# Replacements in a nanobody against a Pseudonocardia XRE family transcriptional regulator

The target is an XRE family transcriptional regulator from Pseudonocardia.

Target sequence: MSELSEKIDALIVAAGRPSYDSIAREIKAAGGPTISAPYLWQLRTGARTNPTFQHLQALATYFSGKLNVPITLSYFEASTPVDQPWRDAEDANRLETLERQLAEEREMSAKLADRGVRHFAGRYGSMSPEMQKKILAIADTLAETDEAESSTERDANSNS

Starting nanobody, numbered sequentially: EVQLVESGGGLVQPGGSLRLSCAASGFTSSIDSMAWFRQAPGKEREFVAESIRGRKPRYGASVVGRFTMSRDDSKNTVYLQMNSLRAEDTAVYYCAAEGAGVDSSGVDYWGQGTLVTVSS

A model of the two together, with the target as the first chain:
Amino acid sequence: MSELSEKIDALIVAAGRPSYDSIAREIKAAGGPTISAPYLWQLRTGARTNPTFQHLQALATYFSGKLNVPITLSYFEASTPVDQPWRDAEDANRLETLERQLAEEREMSAKLADRGVRHFAGRYGSMSPEMQKKILAIADTLAETDEAESSTERDANSNS
Amino acid sequence: EVQLVESGGGLVQPGGSLRLSCAASGFTSSIDSMAWFRQAPGKEREFVAESIRGRKPRYGASVVGRFTMSRDDSKNTVYLQMNSLRAEDTAVYYCAAEGAGVDSSGVDYWGQGTLVTVSS
């Protein structure tokens, strides 16, 4: 079985094994080219290995819709693994989940810092004017130090 | 010399049954894929059934539940049991096989066909 035929077979199996006539009919109904059932059988079995660009694009579009996974012409290249579209979709979902979790952690950290500011403000407001002046001076010193240190973390995600 | 020979066609009444055979010879290696197609006058060739080694048989929507394909690998022969025949099943039935050792650039093997007539 050729690598193209293996990919056609994998797509048909994943789509619930629609008949060749059904595939041909739906491609035509969607405005695609006329493709015969014998032609599809030949592609799936490896008896035909050089389909036209138009036919490959029509198949990619059909299976993208059936599987709700982006299938493009690059999928049919010999170097592309048979399961690549499903692995890519799974990886994208994992990345989205991790990004959402990170955003939630950053938001929570910001809320905790803000709550700390409010707590500090309440305590500050009940201090004597002399103590308030001392606290502000210390805070200015600490804020300058923190700004210098925090600038180094934004580049942690850049790769060497 | 590669040959696919269909047999078993004929005239049958609606509701009747026929069994088609396709014997493959002249192939230098085992045949993984065999199929039945049919062509009614003035129509395109339609998929009927396939047998791919290691997979379940598949059928065209118009024949599922009525036709059964089986395979005898020791004889390189496939069969098509056609039950509950209808006038719409009238066609020339062709056997097809994946070409062993053949360049994959669009060459395949087809029998000459066997005529099935379902006469009302």
């Amino acid at each position: 079985m050729s690598e193209l035929s293996e990919k056609i077979d994998a797509l048909i199996v994943a789509a619930g094994r629609p008949s060749y006539d059904s595939i041909a009919r739906e491609i035509k109904a969607a405005g695609g080219p006329t493709i015969s059932a014998p032609y599809l059988w030949q592609l799936r079995t490896g008896a035909r290995t050089n389909p036209t660009f138009q036919h490959l694009q029509a198949l990619a579009t059909y299976f993208s819709g059936k599987l709700n996974v982006p299938i493009t012409l690059s999928y049919f290249e010999a170097s592309t693994p048979v399961d690549q579209p499903w692995r890519d979709a799974e990886d994208a979902n994992r990345l989205e989940t991790l990004e959402r979790q990170l955003a939630e952690e950053r938001e929570m950290s910001a809320k905790l810092a803000d709550r700390g500011v409010r707590h500090f403000a309440g305590r500050y407001g009940s201090m004597s004017p002399e103590m308030q002046k001392k606290i502000l001076a210390i805070a200015d010193t600490l804020a300058e130090t923190d700004e210098a240190e925090s600038s180094t973390e934004r580049d942690a995600n850049s790769n060497s | 010399e590669v040959q696919l020979v269909e047999s078993g066609g004929g005239l049958v009444q609606p509701g009747g049954s026929l069994r088609l055979s396709c014997a493959a010879s002249g192939f230098t290696s085992s045949i993984d894929s065999m199929a039945w197609f049919r062509q009614a006058p003035g129509k395109e060739r339609e998929f009927v059934a396939e047998s791919i080694r290691g997979r379940k048989p598949r059928y065209g929507a118009s024949v599922v539940g009525r036709f059964t394909m089986s395979r005898d690998d020791s004889k390189n022969t496939v069969y098509l049991q056609m039950n509950s025949l209808r006038a719409e099943d009238t066609a020339v039935y062709y056997c097809a096989a994946e070409g062993a050792g053949v360049d994959s650039s669009g060459v395949d093997y087809w029998g000459q066909g066997t005529l099935v007539t379902v006469s009302s």

All structures and effects on binding are computed rather than measured.

## Glu98Pro

The first step replaces Glu98 in the binder's CDR3 with proline. The starting design, the initial baseline, has no reliable pose, so its contacts are unknown. Following Glu98Pro, predicted binding is reduced. The pose stays uncertain and offers no explanation.

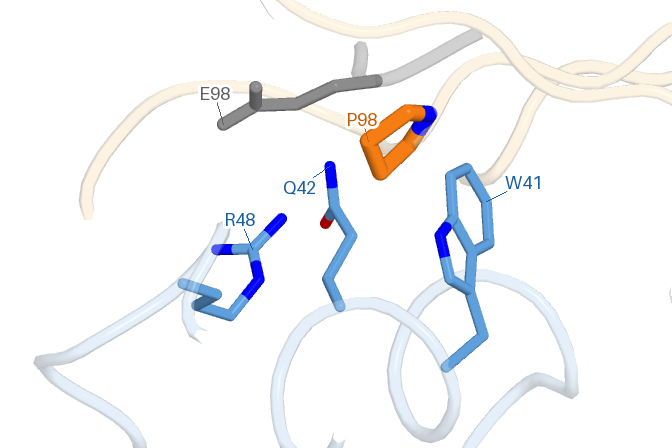
Glu98Pro, with the old binder overlaid on the new pose, shows the old side chain in gray, the new in orange and target Trp41, Gln42 and Arg48 in blue. The close-ups each come from a single predicted structure, whose polar contacts are dashed; the text follows the consensus of the predictions, so the two can differ.

## Arg58Glu

This step reverses the charge of CDR2 Arg58, whose partners are unknown. Put simply, the binder is predicted to stick less tightly. No dependable pose emerges, and the replacement is dropped.

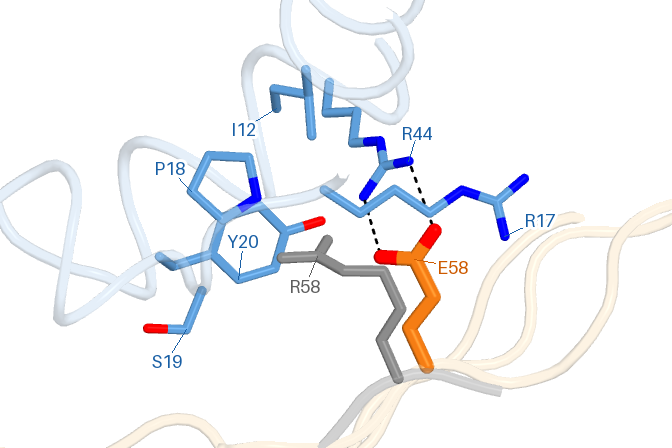
Arg58Glu is shown with target Arg17, Tyr20 and Arg44.

## Ile52Arg

Hydrophobic Ile52 in CDR2, also without assignable contacts, becomes arginine. Incorporating this replacement is expected to reduce affinity. The complex remains too uncertain to interpret, and the baseline stands.

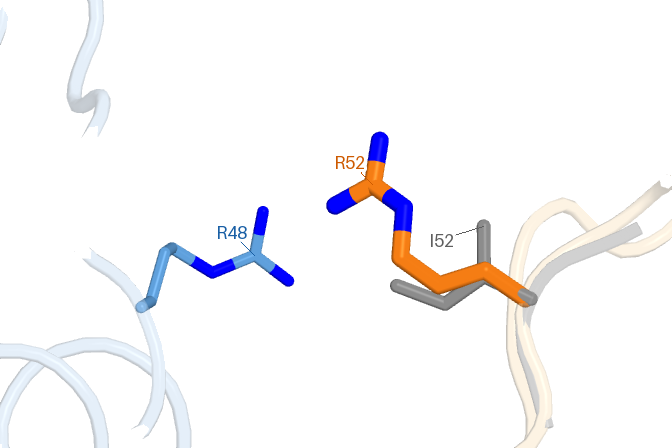
Ile52Arg is shown in an overlay with target Arg48.

## Ile52Phe, Arg55Met and Asp108Ile

In the still unplaced binder, CDR2 Ile52 becomes aromatic, while CDR2 Arg55 and CDR3 Asp108 lose their charges. Together, these replacements hurt modelled binding. The added hydrophobic surface yields no clear pose, and none is kept.

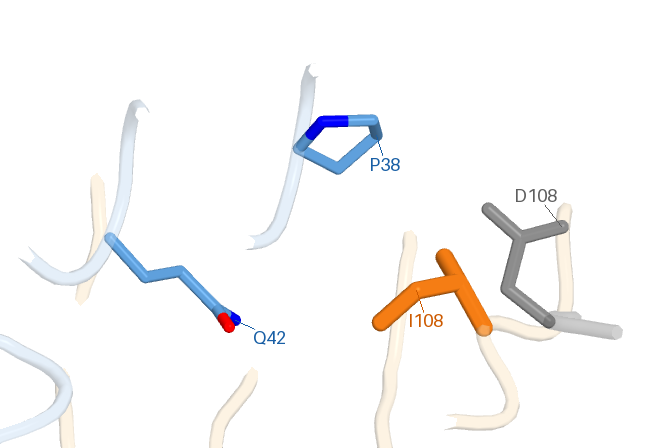
Asp108Ile is shown in an overlay with target Pro38 and Gln42.

## Arg58Glu, Ala100Arg and Asp103Ser

The CDR2 charge reversal returns with two replacements that make CDR3 more positive, all at positions without known contacts. Following this step, predicted binding is enhanced, and the variant becomes the baseline.

A defined pose appears. Binder Glu58 forms a salt bridge with target Arg17. Binder Arg100 pairs with target Glu3 and hydrogen-bonds to target Ser5 and the Thr45 backbone, while binder Ser103 has no stable partner. Charge complementarity plausibly helps, although Arg58Glu alone was unfavorable and no single replacement can take the credit.

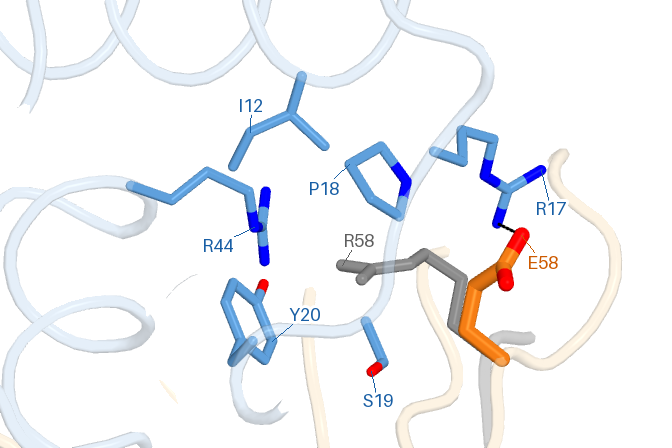
Arg58Glu is shown with target Arg17, Ser19, Tyr20 and Arg44.

## Lys56Arg, Glu58Gly and Arg100Asp

CDR2 Lys56 makes a backbone hydrogen bond to target Arg17, and binder Glu58 and Arg100 pair with target Arg17 and Glu3, respectively. Replacing all three is predicted to make the binder stick far less tightly. The pose becomes uncertain, probably because both salt bridges go and an aspartate would face the target's acidic Glu3. The baseline is retained.

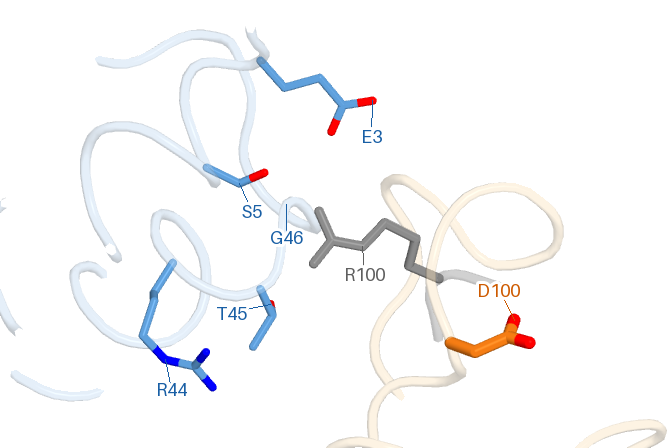
Arg100Asp is overlaid on the baseline pose with target Glu3, Ser5 and Thr45.

## Arg55Lys, Glu98Asp and Asp108Val

Binder Arg55 pairs with target Asp9 while lying near the like-charged Arg44. Binder Glu98 rests on target Thr45, and binder Asp108 contacts target Trp41, Gln42 and Ala47, hydrogen-bonding to the glutamine. Incorporating these replacements is expected to reduce affinity, so they are dropped. No reliable pose remains. Two of them preserve charge, which suggests that side-chain reach or the lost aspartate matters.

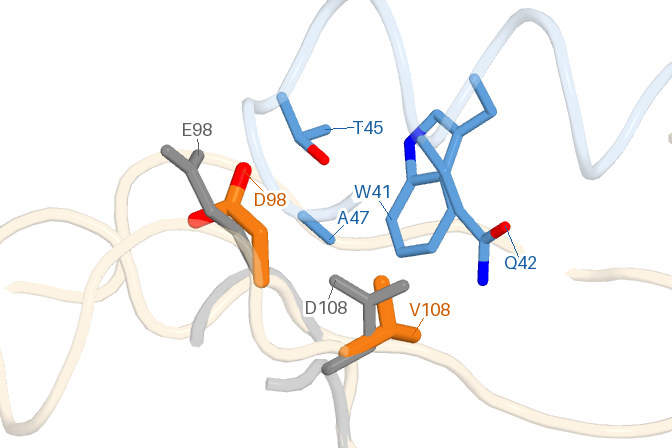
Asp108Val and Glu98Asp are overlaid on the baseline pose with target Trp41, Gln42 and Thr45.

## Ser33Glu and Arg55Met

CDR1 Ser33 hydrogen-bonds to target Trp41 and Arg44, and binder Arg55 bridges to target Asp9. Evaluated together, the replacements greatly hurt predicted binding and are discarded. The binder can no longer be placed with confidence. Glutamate may be too large for the serine's space, and methionine cannot form a salt bridge.

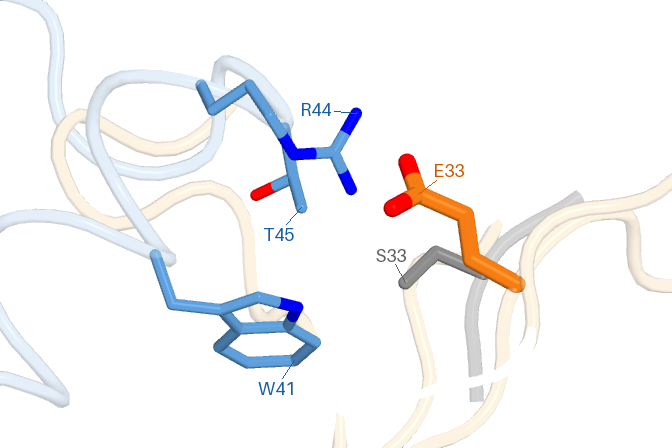
Ser33Glu is overlaid on the baseline pose with target Trp41, Arg44 and Thr45.

## Lys56Ser

CDR2 Lys56, whose only contact is a backbone hydrogen bond to target Arg17, becomes serine. Following this replacement, computed binding is enhanced, and Ser56 joins the baseline.

The backbone bond persists, although binder Asp108 loses its hydrogen bond to target Gln42. The contacts do not explain the gain, but removing a positive charge near target Arg17 may ease repulsion.

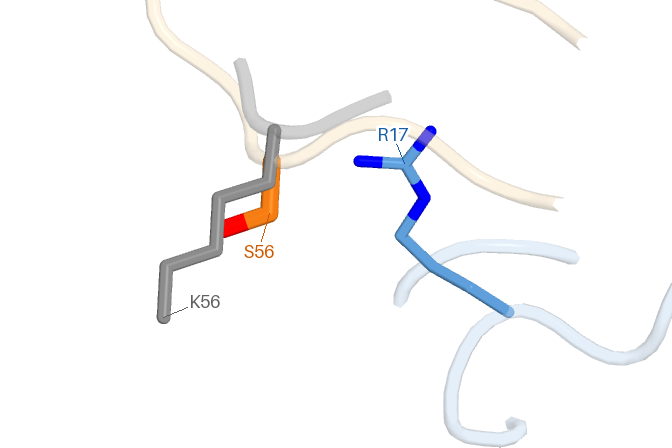
Lys56Ser is shown with target Arg17.

## Ala35Val, Ile52Glu and Arg100Leu

CDR1 Ala35 lies against target Trp41 and CDR2 Ile52 against target Arg44, while CDR3 Arg100 now only grazes target Thr45. Put simply, this variant is predicted to stick far less tightly, and it is dropped. Its pose is undefined. Valine may crowd the tryptophan, though the two charge changes could also be responsible.

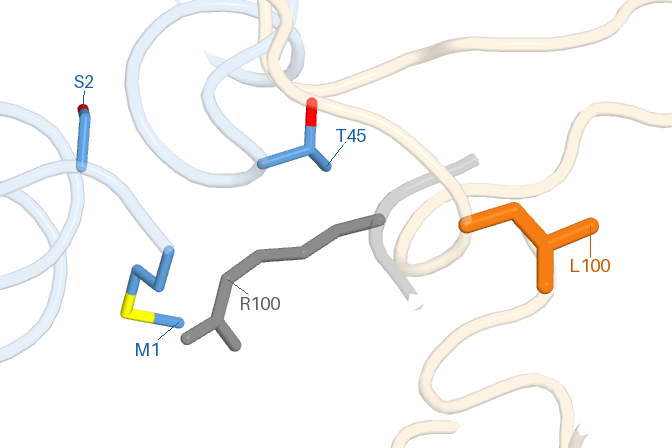
Arg100Leu is overlaid on the baseline pose with target Met1, Ser2 and Thr45.

## Glu98Pro and Gly106Ile

In CDR3, Glu98 rests on target Thr45 and Gly106 just brushes target Ala47. Incorporating both replacements is predicted to boost affinity greatly, making this the new baseline.

Binder Pro98 packs against target Trp41 and Thr45, and binder Ile106 against target Gln42 and Arg48. Binder Gly101, Ser103 and Val107 gain backbone hydrogen bonds to target Gly46, Thr49 and Ala47, respectively. Binder Arg55 and Ser56 release target Arg17, and binder Asp108 leaves target Ala47.

Adding proline and removing glycine may stiffen the loop in a complementary shape. Glu98Pro alone was unfavorable in the starting design, so any benefit from it appears to depend on context.

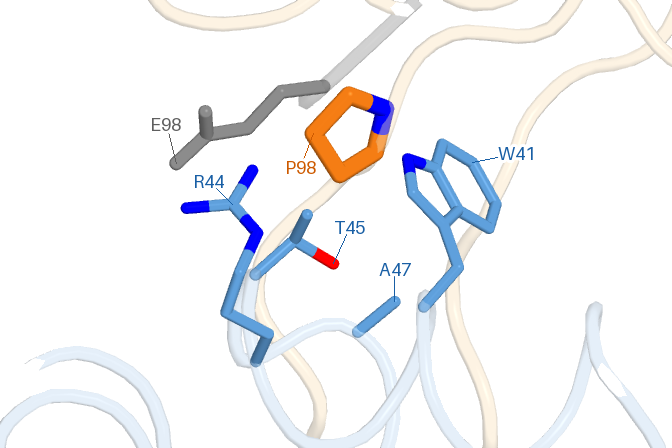
Glu98Pro is shown with target Trp41, Arg44, Thr45 and Ala47.

## Glu50Phe, Ala97Tyr and Gly99Val

CDR2 Glu50 hydrogen-bonds to target Tyr20 and Trp41 and forms a salt bridge with target Arg44. In CDR3, Ala97 lightly touches target Trp41, and Gly99 skims target Thr45 through Ala47. These replacements severely hurt modelled binding and are not kept. The pose is lost, plausibly because phenylalanine cannot sustain the polar network and the larger side chains lack room.

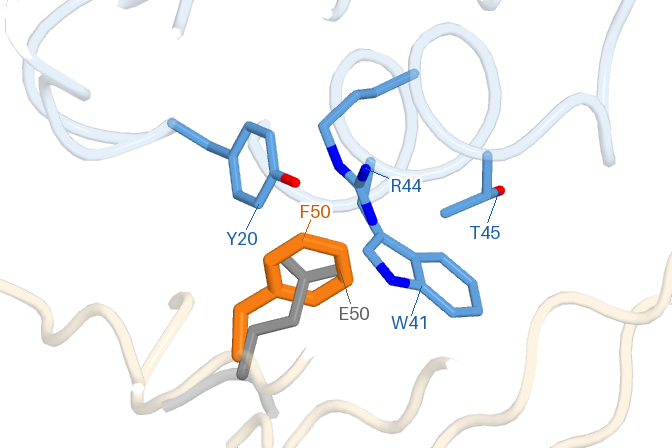
Glu50Phe is overlaid on the baseline pose with target Tyr20, Trp41 and Arg44.

## Arg100Ser, Ser103Tyr and Ile106Gly

In CDR3, Arg100 again pairs with target Glu3, Ser103 makes a backbone bond to target Thr49, and Ile106 lies against target Gln42 and Arg48. Following their replacement, predicted binding is sharply reduced, and the baseline stands.

Binder Ser100 and Tyr103 find no steady partners, while Gly106 bonds to the backbone of target Gly46 and Ala47. Target Arg44 gains a salt bridge with binder Glu58 but loses binder Ser33 and Ile52. The new bonds apparently cannot offset the lost contacts and added flexibility.

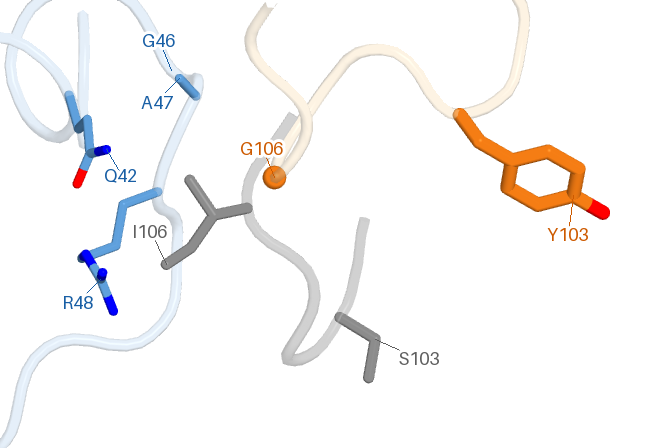
Ile106Gly and Ser103Tyr are shown with target Gln42, Gly46, Ala47 and Arg48.

## Ile52Arg, Ile106Leu and Asp108Ala

Binder Ile52 contacts target Arg44, and binder Ile106 contacts target Gln42 and Arg48. Binder Asp108 rests on target Trp41 and again hydrogen-bonds to target Gln42. These replacements are predicted to make the binder stick more tightly, and all three enter the baseline.

Binder Arg52 forms a salt bridge with target Asp9, despite lying near target Arg44, which now pairs with binder Glu58. Binder Leu106 meets target Gly46, and binder Ala108 fits against target Trp41 and Gln42. Binder Ser33, Gly101 and Ser103 each lose a hydrogen bond. The new salt bridges may outweigh these losses, but Ile52Arg alone was unfavorable at the start and may need an established pose to help.

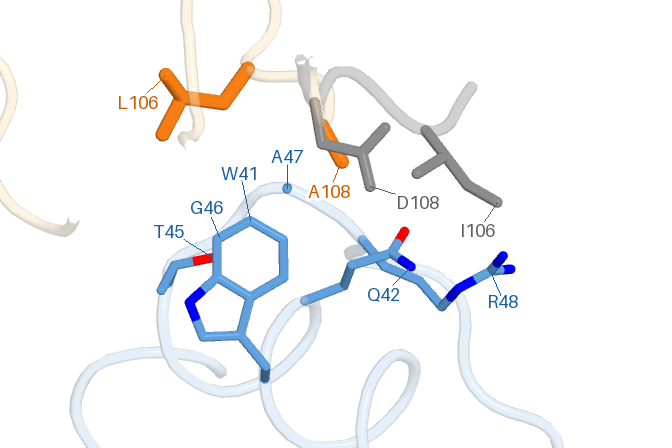
Asp108Ala and Ile106Leu are shown with target Trp41, Gln42, Gly46 and Arg48.

## Tyr59Ser and Ala96Phe

CDR2 Tyr59 grazes target Ser19, and CDR3 Ala96 sits against target Trp41. Incorporating this pair is expected to reduce affinity greatly, so it is dropped. No dependable pose survives, possibly because phenylalanine takes space that the tryptophan needs.

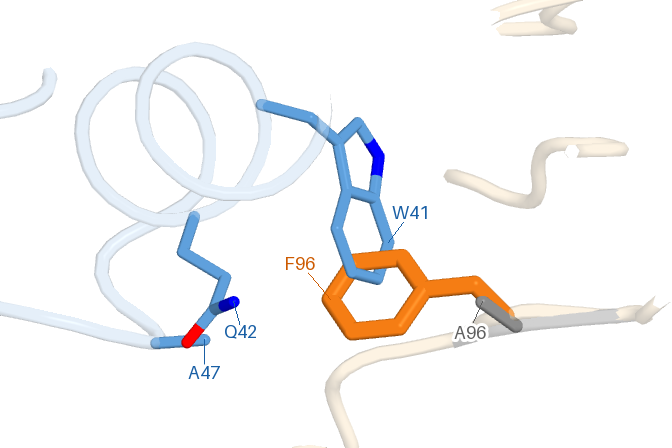
Ala96Phe is overlaid on the baseline pose with target Trp41, Gln42 and Ala47.

## Glu50Pro and Glu58Lys

Both CDR2 glutamates pair with target Arg44. Glu50 also engages target Tyr20 and Trp41, and Glu58 engages target Arg17. Evaluated together, the replacements badly hurt computed binding, and the baseline stands. The pose is unresolved. Proline would remove hydrogen bonds and could distort the strand, while lysine would face two arginines.

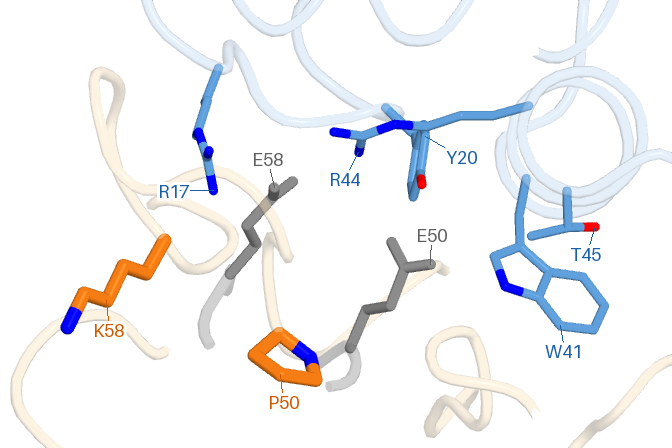
Glu50Pro and Glu58Lys are overlaid on the baseline pose with target Arg17, Tyr20, Trp41 and Arg44.

## Gly99Ala and Leu106Ile

In CDR3, Gly99 now has no stable contact, and Leu106 touches target Gly46. Following these replacements, predicted binding is essentially unaltered, and the baseline is kept. Binder Ala99 also lacks a partner, while Ile106 contacts target Gly46 and Ala47, suggesting that either branched side chain serves.

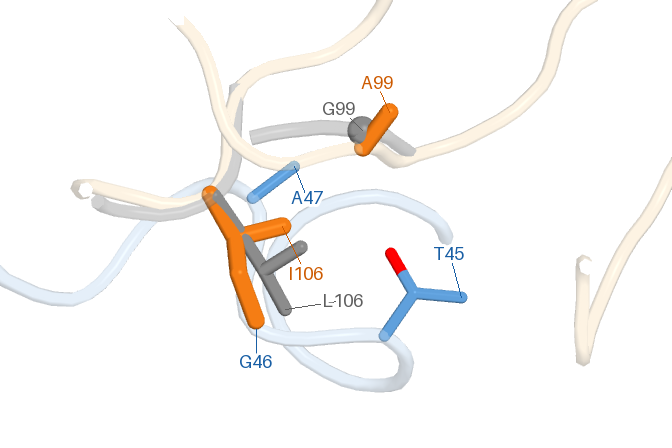
Leu106Ile and Gly99Ala are shown with target Thr45, Gly46 and Ala47.

## Ser33Phe, Arg55Tyr and Tyr59Phe

Binder Ser33 hydrogen-bonds to target Trp41, binder Arg55 pairs with target Asp9, and binder Tyr59 brushes target Ser19. Put simply, the variant is predicted to stick less tightly, and it is dropped.

In the binder, Phe33 rests on target Thr45, Tyr55 scarcely reaches target Arg17, and Phe59 has no steady contact. Binder Glu50 loses its salt bridge to target Arg44, and both CDR2 glutamates lose packing. Aromatic bulk seems a poor substitute for these interactions.

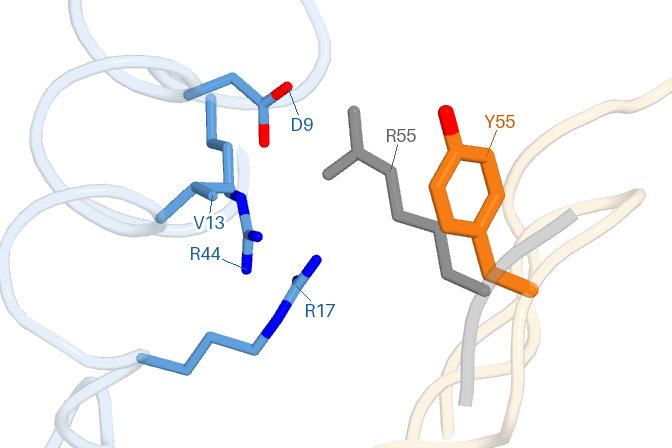
Arg55Tyr is shown with target Asp9, Val13, Arg17 and Arg44.

## The final design and what the predictions favor

The best design carries Ile52Arg, Lys56Ser, Arg58Glu, Glu98Pro, Ala100Arg, Asp103Ser, Gly106Leu and Asp108Ala. It is predicted to bind far better than the start, with a confidently modelled interface.

Final sequence: EVQLVESGGGLVQPGGSLRLSCAASGFTSSIDSMAWFRQAPGKEREFVAESRRGRSPEYGASVVGRFTMSRDDSKNTVYLQMNSLRAEDTAVYYCAAPGRGVSSSLVAYWGQGTLVTVSS

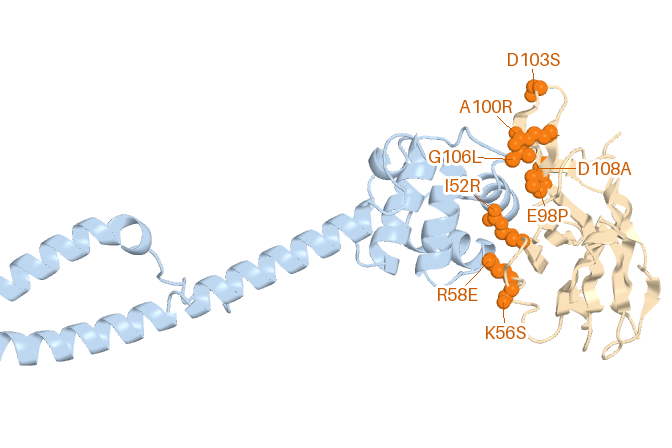
The final complex shows the target in pale blue and the binder in pale orange, with replaced side chains as orange spheres.

The predictions favor a binder that surrounds target Trp41 with compact side chains (Ala35, Ala96, Pro98 and Ala108) and hydrogen-bonds to it through Ser33 and Glu50. Binder framework residues Phe37, Arg45 and Trp110 cover target Pro38, and framework Phe47 meets target Tyr20, although none was varied.

In CDR2, they favor glutamates at 50 and 58 facing the target's Arg44 and Arg17, arginines at 52 and 55 facing target Asp9, and serine over lysine at 56. In CDR3, they favor leucine or isoleucine at 106. Apart from Ser56, these preferences are inferred from combined replacements. The changes to avoid are added bulk at binder positions 33, 35 and 96, removal of the CDR2 salt bridges, and a return to glycine at 106.